Stepwise Substitutions in a Two-Helix Minibinder Directed at a Phosphotyrosine and Phosphoinositide Adapter

The target is the dual adapter for phosphotyrosine and 3-phosphotyrosine and 3-phosphoinositide-like isoform X3 from Liolophura japonica.

Target sequence: MYISSSLVDSQQSILWHSVSPEISSYVWFHGDLNREESQAKLLSRHKDGMYVVRNSSHQSFRYCLSVYFSTKVYHIPIRMEDGMFSLGDKRHHNPNFSCVPDLIAHFQQFPLFLKRDKSLQTNLLLALPK

Starting binder sequence: MSAEELYERMRENFMRVFRELFRRIVEAEEERRRRRGGGGDDDDDDVLMRRFYAAYDVFIQILKALARILLQ

Structure prediction before any mutation:
Amino acid sequence: MYISSSLVDSQQSILWHSVSPEISSYVWFHGDLNREESQAKLLSRHKDGMYVVRNSSHQSFRYCLSVYFSTKVYHIPIRMEDGMFSLGDKRHHNPNFSCVPDLIAHFQQFPLFLKRDKSLQTNLLLALPK
Amino acid sequence: MSAEELYERMRENFMRVFRELFRRIVEAEEERRRRRGGGGDDDDDDVLMRRFYAAYDVFIQILKALARILLQ
Repeated sequence: MYISSSLVDSQQSILWHSVSPEISSYVWFHGDLNREESQAKLLSRHKDGMYVVRNSSHQSFRYCLSVYFSTKVYHIPIRMEDGMFSLGDKRHHNPNFSCVPDLIAHFQQFPLFLKRDKSLQTNLLLALPK
Repeated sequence: MSAEELYERMRENFMRVFRELFRRIVEAEEERRRRRGGGGDDDDDDVLMRRFYAAYDVFIQILKALARILLQ
């Protein structure tokens, strides 16, 4: 699925990769928030497990998950490799998903564990209101 | 007890075990850091966390298999 698909995909990718209808329909996706805005809103709500998915300004990944837990906001990259999405650093053996909504649904049911500065151990409990 | 209630109870029990295991690993790594005088290499800490995540993934797969058996 390569040469002919790539030509069409590059035109259609430009059109729909900037605003994916699948992800933009989810209440937890805020396409217009940056890191600082998401941090300020999450801190003002200060509810453990409150989260948002936003666009990332980093060159290496398209989306970022921002989560409040225990007085702190964590900004965790959603990495894409080989068409699969994963959360955070690959060195931590996080599971892979075929789309971001499946990744989010997974962490709504199974706690995210991250050891950095303060321990993060929370499900994705409540989407930041729009 | 319904199959749904049984599954949720099993999932909650597994999550409680993994929360406690995570807490103990973090504590053990802090203790090792203190004994080394605070200047040690973090590579050993990464080994414990890699093992934790590998075990967690296995338990998640077990829970998903049980859901297929119990809830379908």

All structures and binding outcomes described here are computed predictions; none has been measured in the laboratory.

1. What is modeled in this first candidate is Phe18→Leu, Phe22→His, Arg23→Glu and Met49→Phe, and the set appears to enhance binding to the target. It becomes the working design. On binder helix 1, Leu18 still packs on target Phe113, while His22 gives up part of Phe22's broad packing but gains a side-chain hydrogen bond to the backbone of target Leu114. Glu23 now lies against target Lys118, where Arg23 had no steady contact. On helix 2, Phe49 reaches target His93 and Leu114 as well as Lys115. The pose also shifts, and binder Glu27 forms a salt bridge with Lys118 as Glu29 loses its own with Lys115. Exchanging a positive charge for a negative one near a lysine plausibly helps, but the four effects cannot be separated.

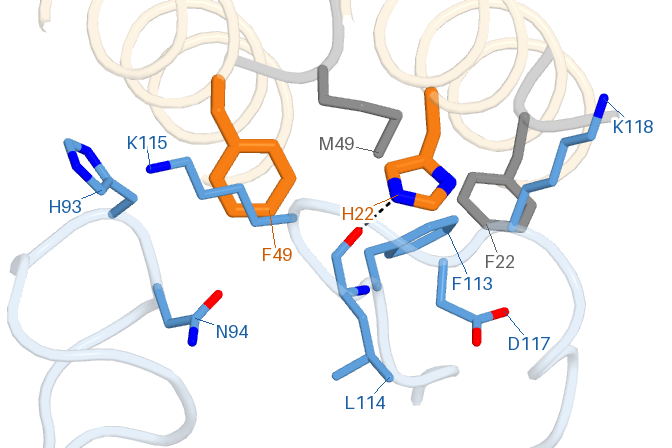
Close-up of binder Phe22→His and Met49→Phe, with old side chains in gray, new ones in orange and target residues, including Phe113, Leu114, Lys115 and Lys118, in blue. These views use one predicted model apiece and draw its polar contacts as dashes; a bond that most other predictions lack is treated as absent in the text.

2. With Arg11→Lys and Ile60→Thr applied, binding to the target is presumably enhanced, and this candidate becomes the working design. Both positions keep their earlier contacts: Lys11, on helix 1, still hydrogen-bonds to the backbone of target Gln109 and packs on Phe110, and Thr60, on helix 2, still packs on target His106 and Phe110. The differences appear nearby, where binder Leu63 now packs on Phe110 and binder Lys64 hydrogen-bonds to His106. Binder Val26 loses its packing on target Arg116. The direct contacts of the two new residues do not explain the gain, and the pair is not resolved into separate effects.

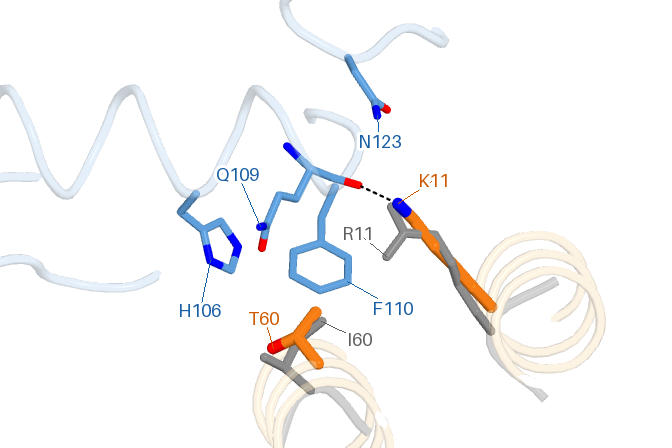
Close-up of binder Arg11→Lys and Ile60→Thr, with target His106, Gln109 and Phe110 among the residues drawn.

3. When Met15→Leu and Asp43→Asn are applied, predicted contact with the target should persist essentially unchanged, so the working design stays as it was. Leu15, on helix 1, packs on target Pro111 just as Met15 does, one hydrophobic side chain standing in for another. At the start of helix 2, Asp43 has no steady contact at this stage, whereas Asn43 packs on and hydrogen-bonds to target Arg91. That added contact brings no predicted benefit overall, perhaps because a neutral amide offers arginine no opposite charge.

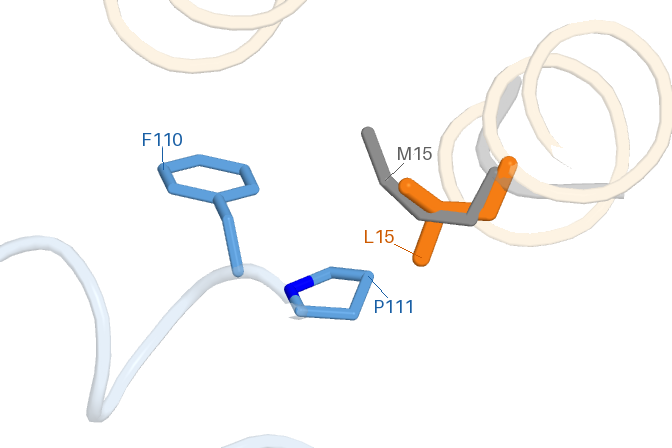
Close-up of binder Met15→Leu beside target Phe110 and Pro111.

4. Looking at Tyr53→Met, the predicted binding verdict is favorable, and the substitution is carried into the working design. This position lies on helix 2. Tyr53 packs on target His93, Asn94, Pro95 and Phe113, and also hydrogen-bonds to Asn94 and to the backbone of Phe113; Met53 keeps only the packing on Asn94. Elsewhere, binder Asp46 gains a salt bridge with target Arg116, and binder Arg50 comes to pack on His92. The local contacts point the other way from the outcome, so any explanation must lie in such wider adjustments, and it remains tentative.

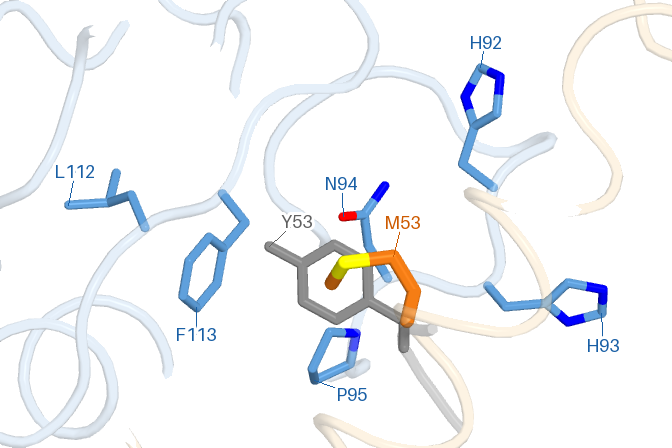
Close-up of binder Tyr53→Met, with target His93, Asn94, Pro95 and Phe113 among the residues drawn.

5. Swap in Asp57→Asn and the binder is predicted to end up binding much like the working design, which is retained. Asp57, on helix 2, only grazes target Pro95. Asn57 instead hydrogen-bonds to the backbone of target His93, but binder Glu23 loses its packing on Lys118. The new polar contact may simply be offset by that loss. As a single substitution, this shows that the position tolerates a neutral side chain in the model.

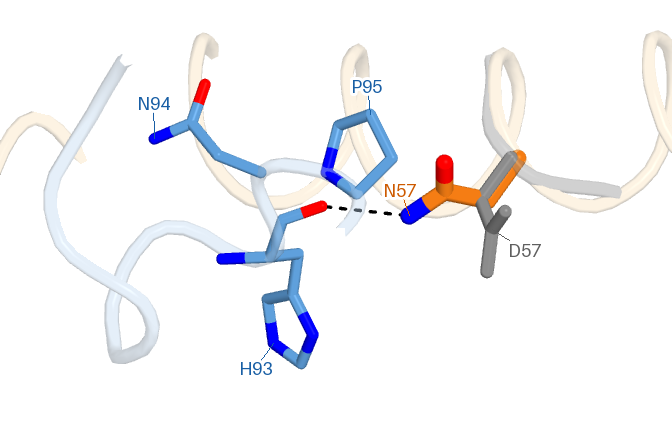
Close-up of binder Asp57→Asn near target His93, Asn94 and Pro95.

6. Substitution set Glu27→Val, Asp41→Asn, Arg50→Leu and Met53→Asn; predicted standing against the working design: far below it. The set is not carried forward. In the working design, Glu27 and Asp41 form salt bridges with target Lys118 and Arg116 respectively, Arg50 packs on His92 and Met53 packs on Asn94. None of the four replacements holds a steady contact, and Asp46 also loses its salt bridge with Arg116. Removing two negative charges opposite a basic surface is a likely contributor, though the set does not isolate it.

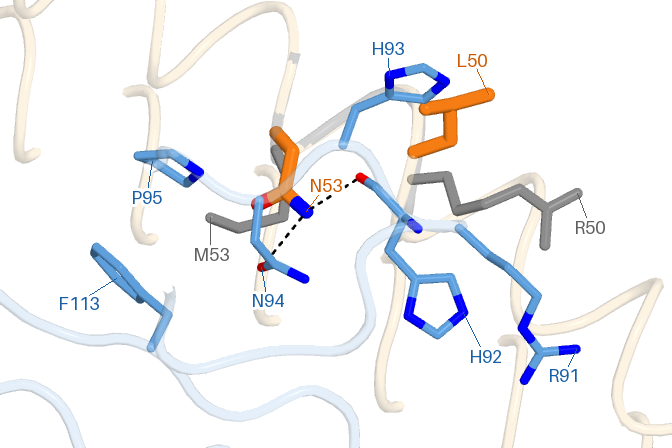
Close-up of binder Arg50→Leu and Met53→Asn, with target His92, His93 and Asn94 among the residues drawn.

7. What is modeled in this case is Glu23→Phe, Asp43→Glu, Phe49→Val and Arg50→Tyr, and it appears to impair binding to the target severely; the working design stands. Before the change, Glu23 packs on target Lys118, Asp43 forms a salt bridge with Arg91, Phe49 packs on His92, Phe113, Leu114 and Lys115, and Arg50 packs on His92. Afterwards the model does not settle on a reliable placement, so no new contacts can be read. Losing the broad aromatic face of Phe49 may contribute, but no one substitution can be held responsible.

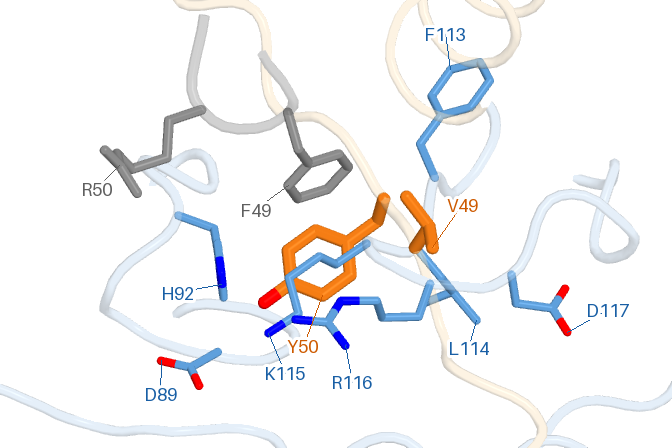
Binder Arg50→Tyr and Phe49→Val, with the variant laid onto the earlier design's pose near target residues including His92, Phe113, Leu114 and Lys115.

8. With Ile62→Glu applied, binding to the target is presumably maintained, and the working design is unchanged. Neither Ile62 nor Glu62, on helix 2, makes steady contact with the target, which plausibly explains why even a switch from hydrophobic to charged matters little. Small changes occur elsewhere: binder Lys64 packs on target His106, while binder Lys11 loses its hydrogen bond to the backbone of Gln109.

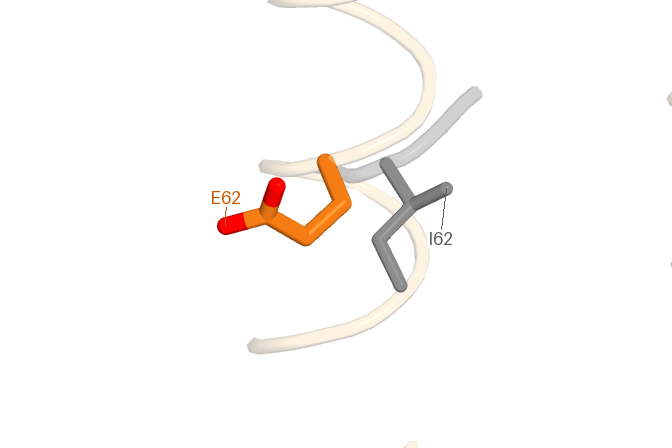
Close-up of binder Ile62→Glu, with no target residue close enough to be drawn.

9. When Leu18→Tyr, Asp46→Gly, Arg50→Glu and Tyr56→Gln are applied, predicted contact with the target should weaken greatly. The working design is kept. It has Leu18 packed on target Phe113, Asp46 in salt bridges with Lys115 and Arg116, and Tyr56 packed on Pro95 and Phe113 with hydrogen bonds to His106 and the backbone of Pro111. The candidate adopts a different pose: Tyr18 meets target Tyr26 and Val27, Gln56 hydrogen-bonds to Gln108, and residues 46 and 50 lose steady contact. Loss of the acidic side chain at position 46 is one plausible cause among several.

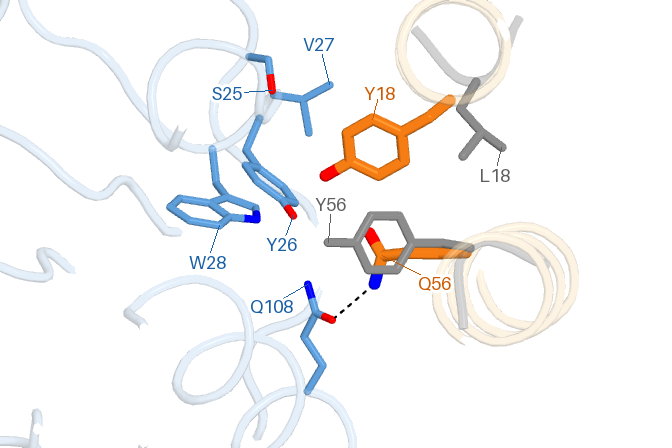
Binder Tyr56→Gln and Leu18→Tyr, with the old binder laid onto the new pose near target residues including Tyr26, Val27 and Gln108.

10. Looking at Asp43→Trp, Phe49→Glu, Arg50→Ser and Thr60→Ser, the predicted binding verdict is strongly unfavorable, and the set is left out of the working design. Trp43 has none of Asp43's contact with target Arg91. Glu49 retains only the packing on Lys115, losing His92, Phe113 and Leu114. Ser50 and Ser60 merely skim the residues their predecessors pack against. Replacing an aromatic ring with a charged side chain beside Phe113 and Leu114 is a plausible source of loss, but it is not tested alone.

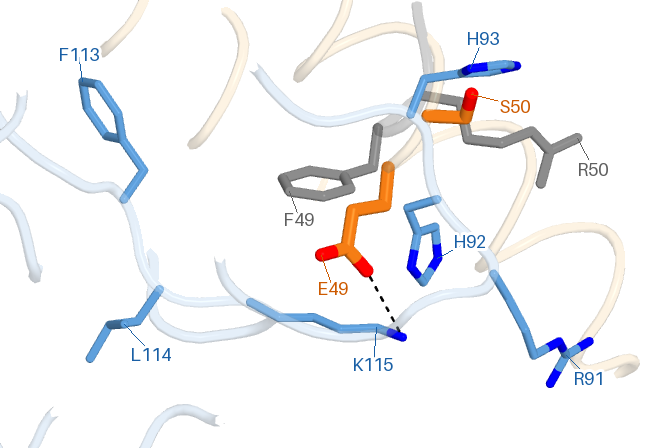
Close-up of binder Phe49→Glu and Arg50→Ser, with target His92, Phe113, Leu114 and Lys115 among the residues drawn.

11. Swap in Asp46→Gln and Phe52→Leu and the binder is predicted to end up much weaker, so the working design remains. Both positions are on helix 2. Asp46 forms salt bridges with target Lys115 and Arg116, and Phe52 packs on Phe113. The candidate yields no dependable pose from which to read replacement contacts. Neutral glutamine cannot form a salt bridge, which may matter here, but the contribution of Phe52→Leu is not separated.

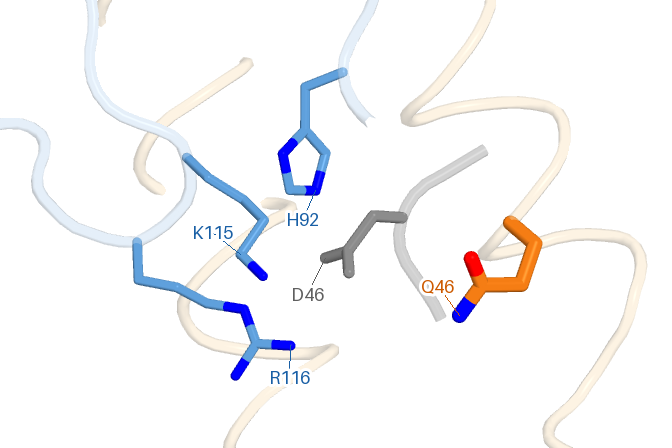
Binder Asp46→Gln, with the variant laid onto the earlier design's pose near target His92, Lys115 and Arg116.

12. Substitution Asp45→Asn; predicted standing against the working design: far below it. It is not adopted. Asp45, near the start of helix 2, has only a marginal contact with target Arg116, and the altered binder has no trustworthy modeled placement. So large an effect is not explained by the contacts. Loss of a negative charge near a basic stretch of the target is a possible reason, and here the substitution is tested alone.

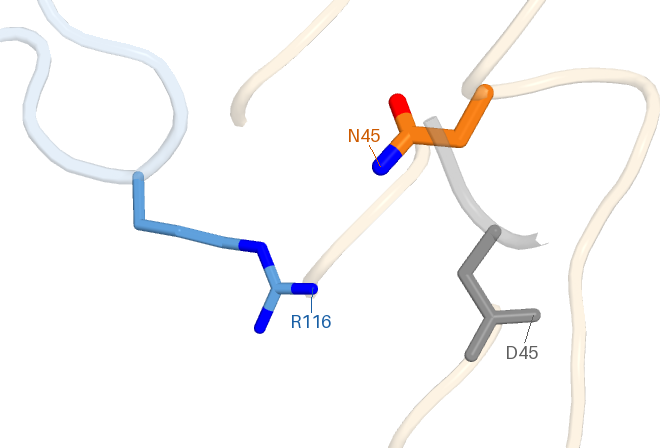
Binder Asp45→Asn, with the variant laid onto the earlier design's pose near target Arg116.

13. What is modeled in this case is Ala54→Glu with Asp57→Asn, and it appears to leave binding to the target about unaffected; the working design is retained. On helix 2, Ala54 makes no steady contact, whereas Glu54 packs on and hydrogen-bonds to target His93. Asn57 again hydrogen-bonds to the backbone of His93. Meanwhile, binder Phe49 loses its packing on target Phe113, and this hydrophobic loss may offset the polar gains.

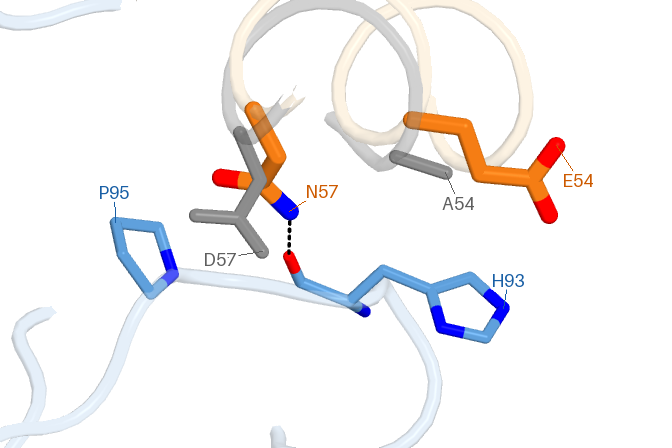
Close-up of binder Asp57→Asn and Ala54→Glu near target His93 and Pro95.

14. With Tyr56→Ile applied, binding to the target is presumably greatly reduced, and the working design keeps its tyrosine. Tyr56, on helix 2, packs on target Pro95 and Phe113 and hydrogen-bonds to His106 and to the backbone of Pro111. The variant has no reliable pose. Isoleucine is hydrophobic, but its side chain has neither an aromatic ring nor a hydrogen-bonding group, a likely reason for the loss at this singly tested position.

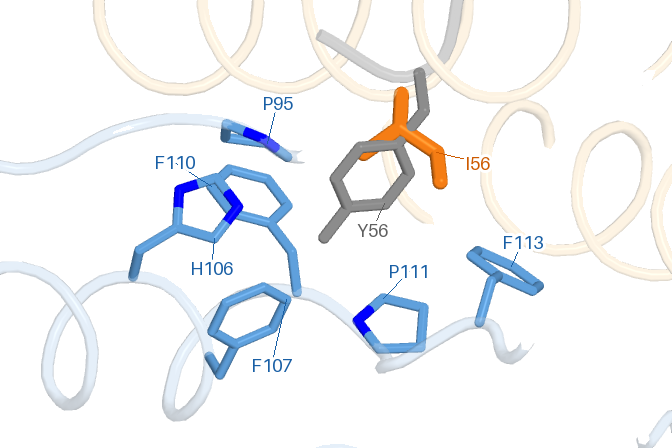
Binder Tyr56→Ile, with the variant laid onto the earlier design's pose near target residues including Pro95, His106, Pro111 and Phe113.

15. When Asp42→Glu and Asp57→Asn are applied, predicted contact with the target should persist nearly unchanged, and the working design is not replaced. Asp42, in the loop before helix 2, is only marginally in touch with target Arg116; Glu42 has no steady contact. Asn57 forms its hydrogen bond to the backbone of His93 once more. Keeping the negative charge at position 42 may help explain the tolerance.

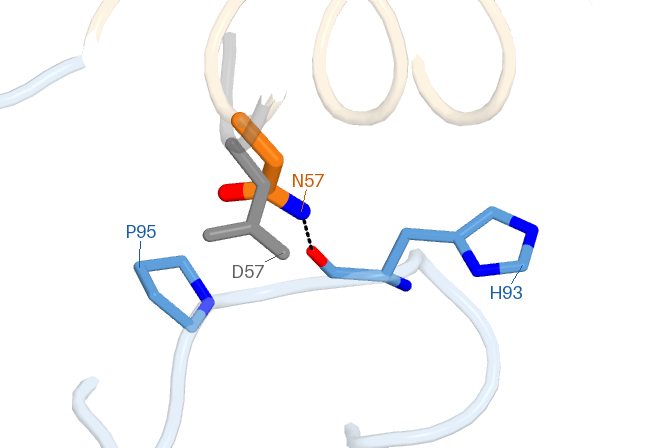
Close-up of binder Asp57→Asn near target His93 and Pro95.

16. Looking at His22→Glu, the predicted binding verdict is strongly unfavorable, so histidine stays in the working design. His22, on helix 1, packs on target Phe113 and Lys118 and hydrogen-bonds to the backbone of Leu114; Glu22 keeps only the packing on Phe113. Binder Glu23 and Glu27 also lose their contacts with Lys118. The lost hydrogen bond is a plausible factor, and an added negative charge evidently does not compensate in the model.

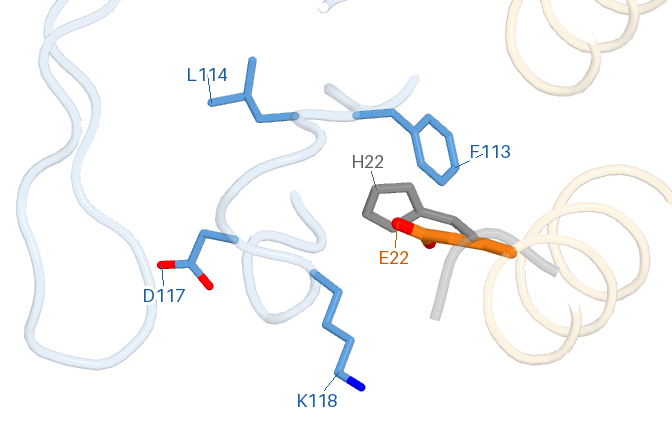
Close-up of binder His22→Glu near target Phe113, Leu114, Asp117 and Lys118.

17. Swap in Val26→Trp and Tyr56→Trp and the binder is predicted to end up far weaker; the working design is left unchanged. Val26, on helix 1, packs on target Arg116 and Lys118, and Tyr56 has the packing and hydrogen bonds described above. No dependable pose emerges for the double variant. Tryptophan is aromatic but bulkier than either original residue, so poor fit is possible, though the two positions are not separated.

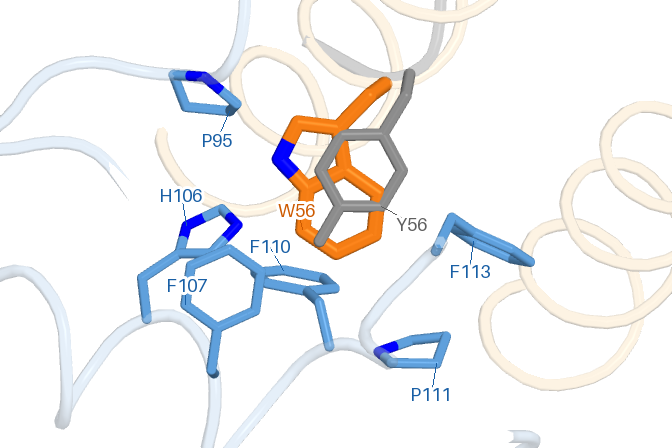
Binder Tyr56→Trp, with the variant laid onto the earlier design's pose near target residues including Pro95, His106, Pro111 and Phe113.

The best design overall is the one reached in paragraph 4, predicted to bind far better than the starting binder.

Final binder sequence: MSAEELYERMKENFMRVLRELHERIVEAEEERRRRRGGGGDDDDDDVLFRRFMAAYDVFTQILKALARILLQ

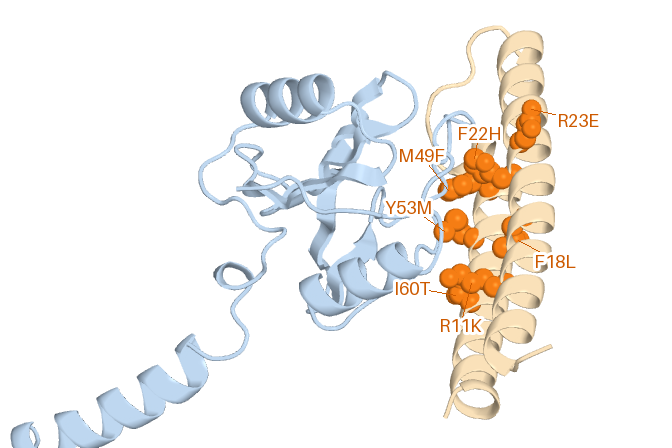
The whole final complex, with the target in pale blue, the binder in pale orange and the side chains that differ from the start shown as orange spheres.

What this target wants from a binder, as far as the predictions show, is acidic side chains facing its basic patch and a compact hydrophobic and aromatic surface around Phe113. Glu23, Glu27, Asp41, Asp43 and Asp46 face target Arg91, Lys115, Arg116 and Lys118. Sets that remove several of these contacts fare far worse, though other changes accompany them; Asp45→Asn alone is also strongly unfavorable. Acid is not welcome everywhere, however: position 22 favors histidine over glutamate.

Near Phe113, the predictions favor Leu18, Phe49 and Phe52, with the evidence for each coming from combined changes. Tyr56 has firmer support, since isoleucine alone is poorly tolerated and sets containing glutamine or tryptophan also fail. At position 53, methionine is favored over tyrosine despite making fewer contacts, a reminder that contact number alone is a poor guide. Lys11 and Thr60 are favored as a pair.

Positions 57 and 62 tolerate the single changes tried, and 15, 42 and 54 tolerate theirs within pairs, so they offer room for variation. The predictions advise against neutralizing the acidic face, replacing Tyr56, or making several interface changes at once.